# Minibinder variants against 1,4-dihydroxy-2-naphthoyl-CoA hydrolase

The target was 1,4-dihydroxy-2-naphthoyl-CoA hydrolase from Cyanobacteriota.

Target sequence: MPFIYNRSVYFRDTDAAGVVYFAQVLVICHEAYEASLAAFGINLRTFFQNSELAIPITHASVDFLRPIYCGDRLLVYLTPQLASETEFQVKYALFVDQQDKPVSQALTRHVCIHPTQRKRQPLSEEMQQWCQKCQG

Starting binder sequence: GYIDVVARFPRPYEEDPFLLDALRYSHTPDRVEIDDFGGDRVVFRLIYRDERRLPLILEEAERAARELRRRFGAEVEVVEN

All structures and binding effects below were predicted by computation, and experiments might show something different.

## Round 1: leucine in place of Arg24, histidine in place of Asp35

Binder loop residue Arg24 grazed the target's Tyr21, while Asp35, on the binder's second strand, hydrogen-bonded to target His59. The double mutant was predicted to bind far more weakly and was dropped. Leu24 still grazed Tyr21, but His35 only brushed His59, and binder Leu20 left target Ala23. The lost hydrogen bond may have contributed, though neither mutation was tested alone.

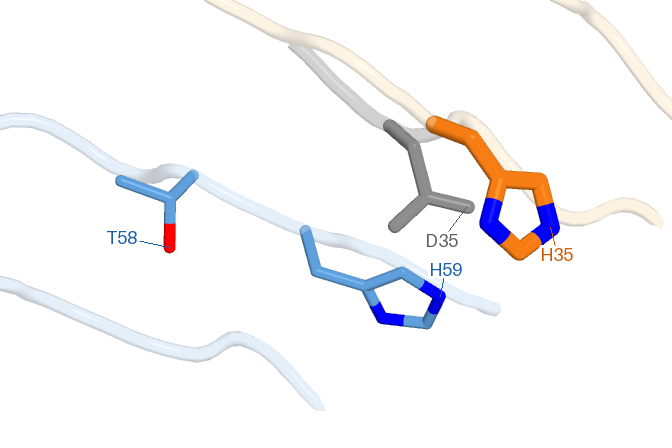
Histidine (orange) in place of Asp35 (gray), with target Thr58 and His59 in blue. Here and below, any dashes link polar atoms that lie close in one sampled model; the text goes by what most predictions agree on, which may be fewer bonds.

## Round 2: proline in place of Asp30, serine in place of Glu33

On the second strand, Asp30 paired its backbone with target Phe64, and Glu33 lay against target His59 and Ser61. The modelled interface deteriorated sharply, so the starting design remained the parent sequence. The variant could not be placed reliably on the target. Proline lacks an amide hydrogen and may have disrupted strand pairing, but serine could share the blame.

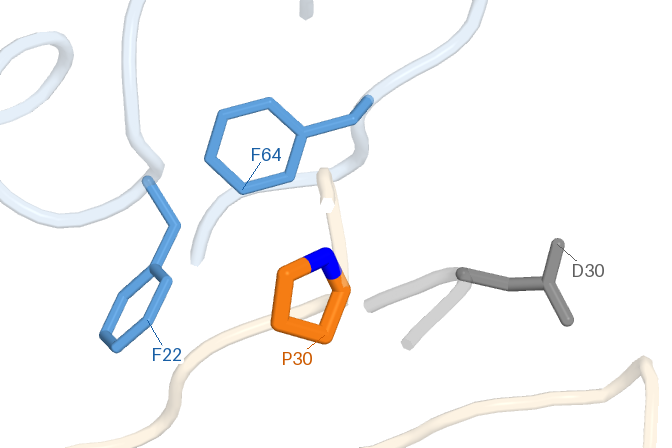
Proline in place of Asp30, with target Phe22 and Phe64.

## Round 3: leucine in place of Val32

Val32, on the same strand, touched target Phe22 and Phe64 and paired its backbone with target Val62. The modelled interaction got stronger, and this variant became the parent sequence. Leu32 kept those contacts, while binder Leu23, Pro29 and Leu46 gained packing against target Ala23, Phe64 and Phe22, respectively. The longer side chain probably filled the space beside the aromatic rings better.

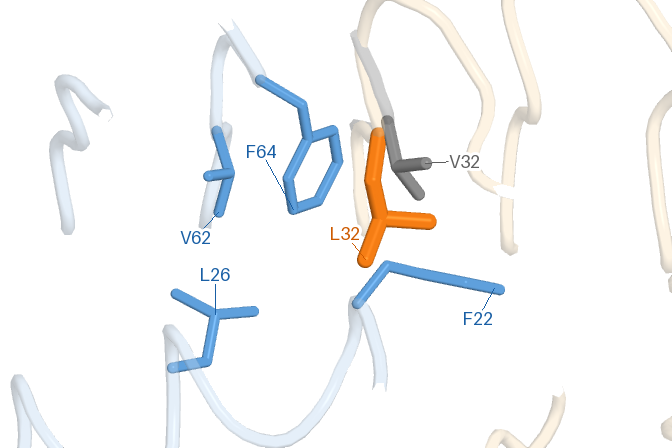
Leucine in place of Val32, with target Phe22, Leu26, Val62 and Phe64.

## Round 4: phenylalanine in place of Ile34

Strand residue Ile34 shared a backbone hydrogen bond with target Ala60. Predicted binding hardly changed, and isoleucine stayed. Phe34 kept that bond and added contacts with target His59 and Ala60, but binder Leu20 lost touch with target Ala23, perhaps cancelling the gain.

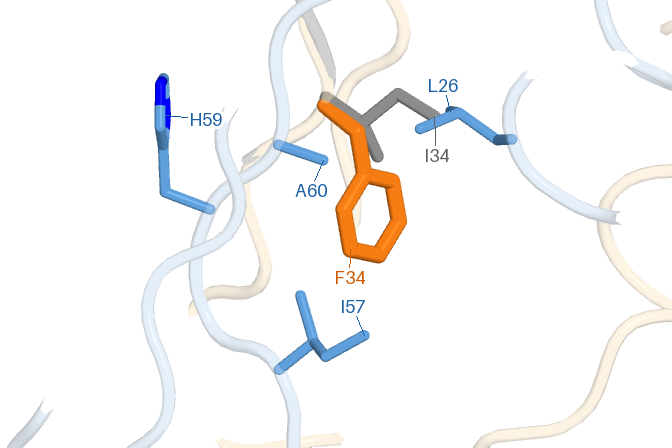
Phenylalanine in place of Ile34, with target Leu26, Ile57, His59 and Ala60.

## Round 5: tyrosine in place of Phe18, tryptophan in place of Leu32

Phe18, in the binder's first helix, had no lasting target contact, whereas Leu32 sat against target Phe22 and Phe64. The modelled interaction got weaker, and neither mutation was kept. Tyr18 remained unengaged. Trp32 touched both rings and reached target Ala23, while binder Leu23 lost its contacts with Phe22 and Ala23. The bulky indole may have crowded it out.

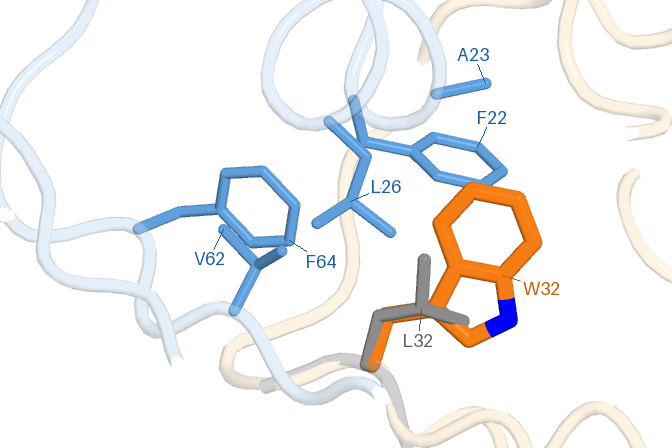
Tryptophan in place of Leu32, with target Phe22, Ala23 and Phe64.

## Round 6: isoleucine in place of Glu15, leucine in place of Asp36

Loop residue Glu15 made no consistent target contact, while strand residue Asp36 met target Thr58 through packing and a backbone hydrogen bond. The modelled interface improved, and both mutations entered the parent sequence. Ile15 lay against target Ile57, Thr58 and His59, and Leu36 preserved the aspartate's contacts. The new nonpolar packing plausibly outweighed binder Leu20 and Leu23 parting from target Ala23 and Phe22, respectively.

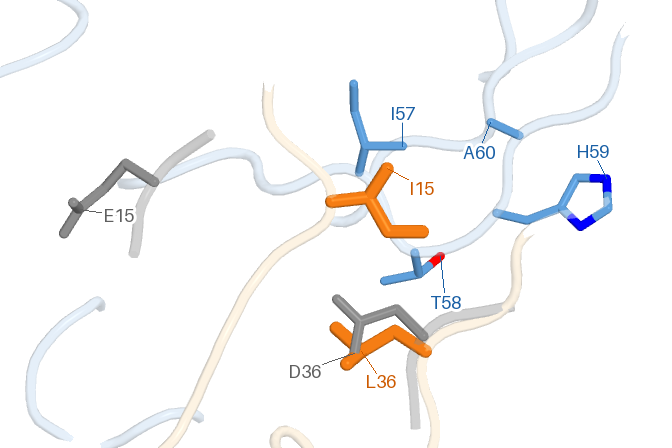
Isoleucine in place of Glu15 and leucine in place of Asp36, with target Ile57, Thr58 and His59 and the old binder overlaid on the new pose.

## Round 7: glutamate in place of Leu23

Loop residue Leu23 rested on target Ala23. The variant was predicted to bind more weakly and was set aside. Glu23 found no stable partner, and despite new contacts further along the loop, binder Leu20 lost target Leu26 and binder Arg24 lost target Arg12 and Tyr21. A carboxylate probably suited the nonpolar surface at Ala23 poorly.

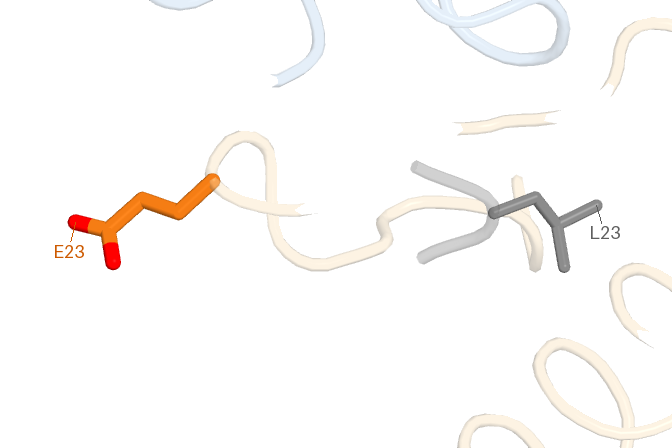
Glutamate in place of Leu23, with the old binder overlaid on the new pose.

## Round 8: tryptophan in place of Pro29, isoleucine in place of Leu32

Pro29, just before the second strand, and Leu32 both touched target Phe22 and Phe64. With this pair the modelled interface deteriorated, and the parent sequence stood. Trp29 kept only Phe22, while Ile32 traded Phe22 for packing on target Val62. Binder His27 also replaced Ser26 as the partner of target Asp15. Either the large ring or isoleucine's branching near the backbone could have spoiled the fit.

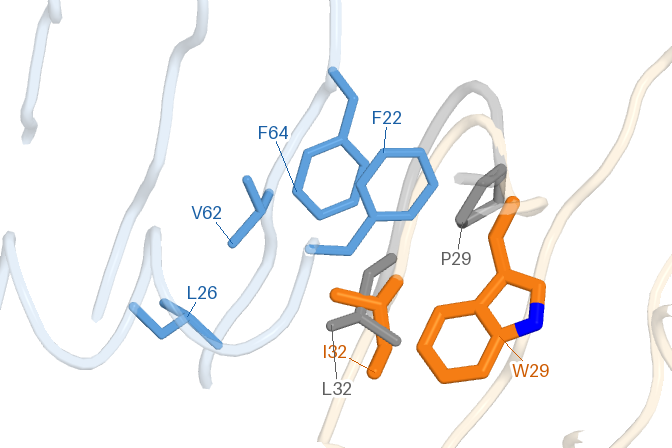
Tryptophan in place of Pro29 and isoleucine in place of Leu32, with target Phe22, Val62 and Phe64.

## Round 9: lysine in place of Leu32, valine in place of Glu60

Leu32 lay against target Phe22 and Phe64, and Glu60, in the binder's second helix, skimmed Phe22. The modelled interaction got much weaker, and both mutations were discarded. Lys32 still reached both rings, but Val60 had no regular partner, the binder shifted, and its Ile15 came away from target Ile57, Thr58 and His59. A charge in this hydrophobic patch was a likely cost, although valine's effect was not separated.

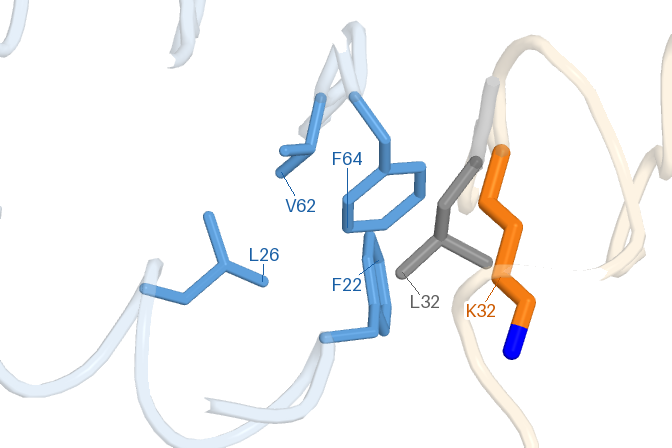
Lysine in place of Leu32, with target Phe22, Leu26, Val62 and Phe64.

## Round 10: histidine in place of Tyr25

The backbone of loop residue Tyr25 hydrogen-bonded to that of target Phe22. The modelled interface neither improved nor deteriorated appreciably, so histidine was not adopted. His25 leaned on Phe22 without the hydrogen bond, possibly an even exchange.

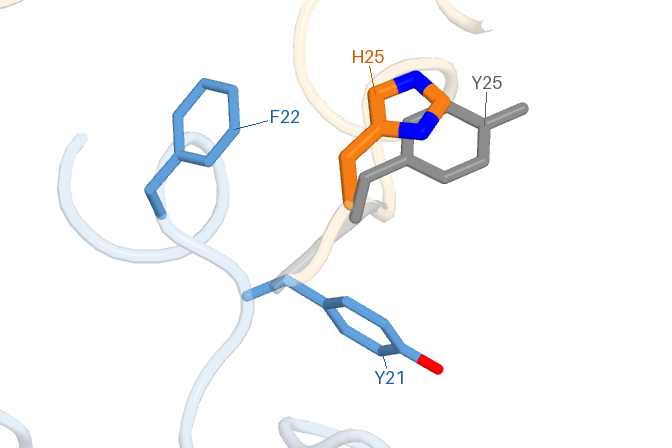
Histidine in place of Tyr25, with target Tyr21 and Phe22.

## Round 11: methionine in place of Leu32, valine in place of Ile34

Leu32 contacted target Phe22, Val62 and Phe64, and Ile34 paired with target Ala60. This variant was predicted to bind about as tightly as the parent sequence, which was retained. Both backbone links survived, and Met32 touched target Ala23 as well as both rings. Flexible, nonpolar methionine seemed a reasonable substitute for leucine.

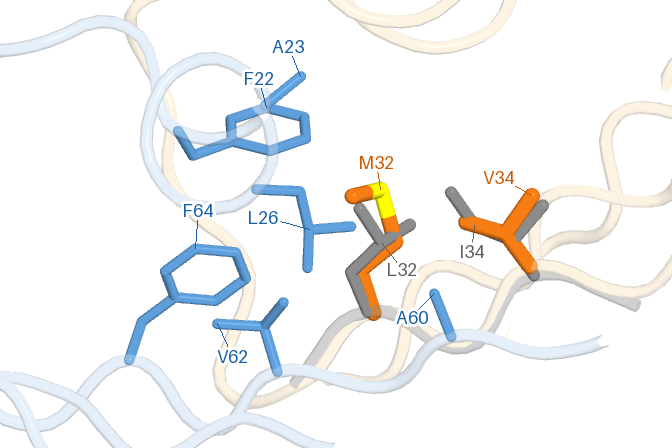
Methionine in place of Leu32 and valine in place of Ile34, with target Phe22, Ala23, Ala60 and Phe64.

## Round 12: asparagine in place of Leu36

Leu36 packed against target Thr58 and bonded to its backbone. The modelled interaction was essentially unchanged, and leucine stayed. Asn36 made the same contacts, so a hydrophobic side chain appeared unnecessary here. This pointed toward Ile15 as the source of the gain in round 6, though removing the charge of Asp36 might also have helped.

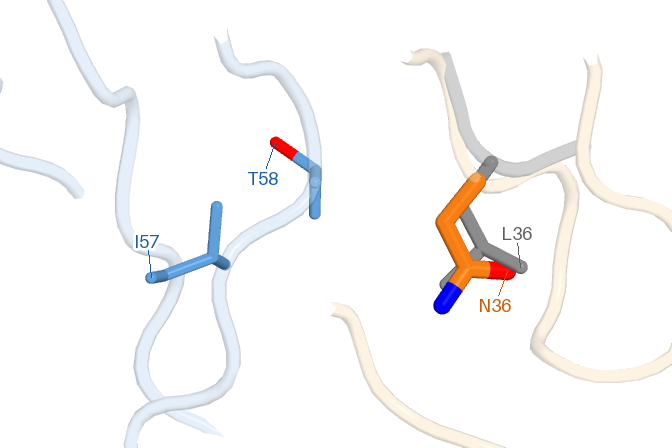
Asparagine in place of Leu36, with target Ile57 and Thr58.

## Round 13: proline in place of Leu46

From the binder's third strand, Leu46 reached target Phe22. Weaker binding was predicted, and the mutation was rejected. Pro46 lost that contact, while binder Leu23 and Ser26 let go of target Ala23 and Asp15, respectively. Proline may have distorted the sheet and unsettled the contact loop.

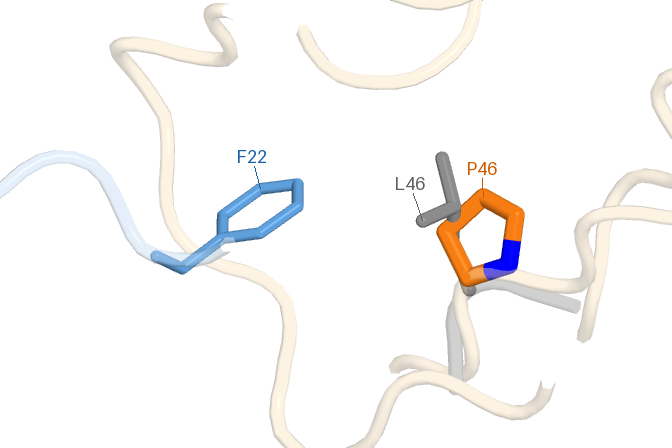
Proline in place of Leu46, with target Phe22.

## Round 14: glycine in place of Tyr25

Tyr25 held target Phe22 through a hydrogen bond between backbones. The glycine variant was predicted to bind more tightly and became the parent sequence. Gly25 kept the bond and binder Leu46 lost its packing on Phe22, so the contacts did not explain the gain. Glycine may have allowed a less strained loop conformation than either tyrosine or histidine.

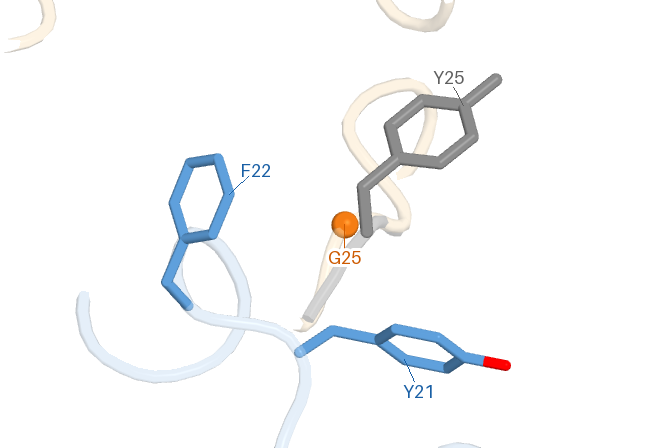
Glycine in place of Tyr25, with target Tyr21 and Phe22.

## Round 15: glutamate in place of Asp35

Strand residue Asp35 hydrogen-bonded to target His59. The modelled interaction held roughly level, and aspartate remained. Glu35 preserved the bond and added packing on His59, and binder Ile15 gained a backbone bond to target Ile57. Either acid apparently served the histidine adequately.

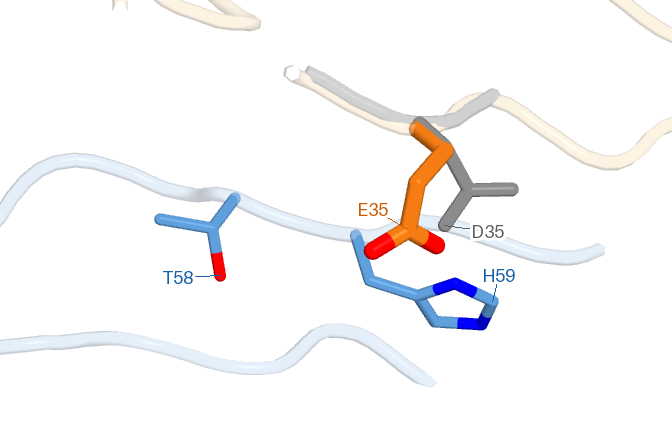
Glutamate in place of Asp35, with target Thr58 and His59.

## Round 16: leucine in place of Ile34

Ile34 was linked to target Ala60 through its backbone. The mutation made little difference to predicted binding and was not carried forward. Leu34 kept the link, as phenylalanine and valine had, suggesting that the backbone mattered more here than side-chain shape.

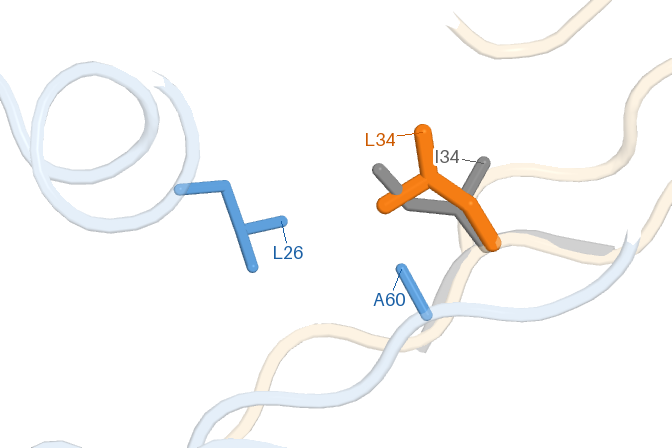
Leucine in place of Ile34, with target Leu26 and Ala60.

## The best design and what the predictions favored

The best design came from round 14 and carried isoleucine in place of Glu15, glycine in place of Tyr25, and leucine in place of both Val32 and Asp36. It was predicted to bind far more tightly than the starting design.

Final binder sequence: GYIDVVARFPRPYEIDPFLLDALRGSHTPDRLEIDLFGGDRVVFRLIYRDERRLPLILEEAERAARELRRRFGAEVEVVEN

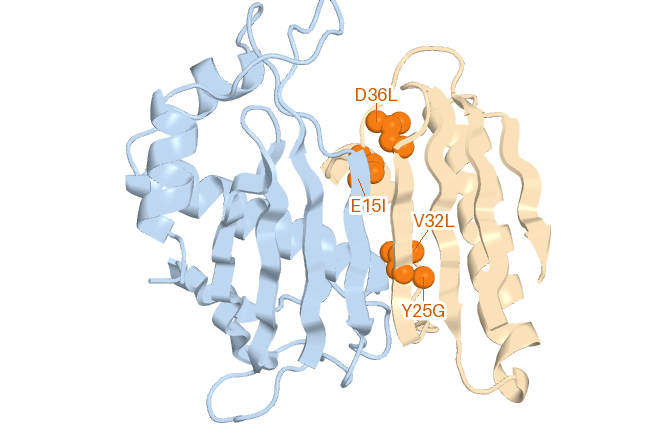
The final complex, with the target pale blue, the binder pale orange and the side chains that differ from the start as orange spheres.

The predictions favored a binder strand whose residues 30, 32, 34 and 36 paired with the backbones of target Phe64, Val62, Ala60 and Thr58. Position 32 did best with leucine or methionine against target Phe22 and Phe64. Position 34 accepted several nonpolar side chains, and position 36 took leucine or asparagine. Either acid at 35 suited target His59, and binder Arg31, which was never varied, formed a salt bridge with target Asp63. In the binder's loops, the models favored isoleucine at 15 against target Ile57 to His59, leucine at 23 against target Ala23, and glycine at 25.

The predictions argued against glutamate at binder position 23 and proline at 46. Proline at 30, histidine at 35, tryptophan at 29, and tryptophan, isoleucine or lysine at 32 also looked best avoided, though each was tested only alongside another mutation.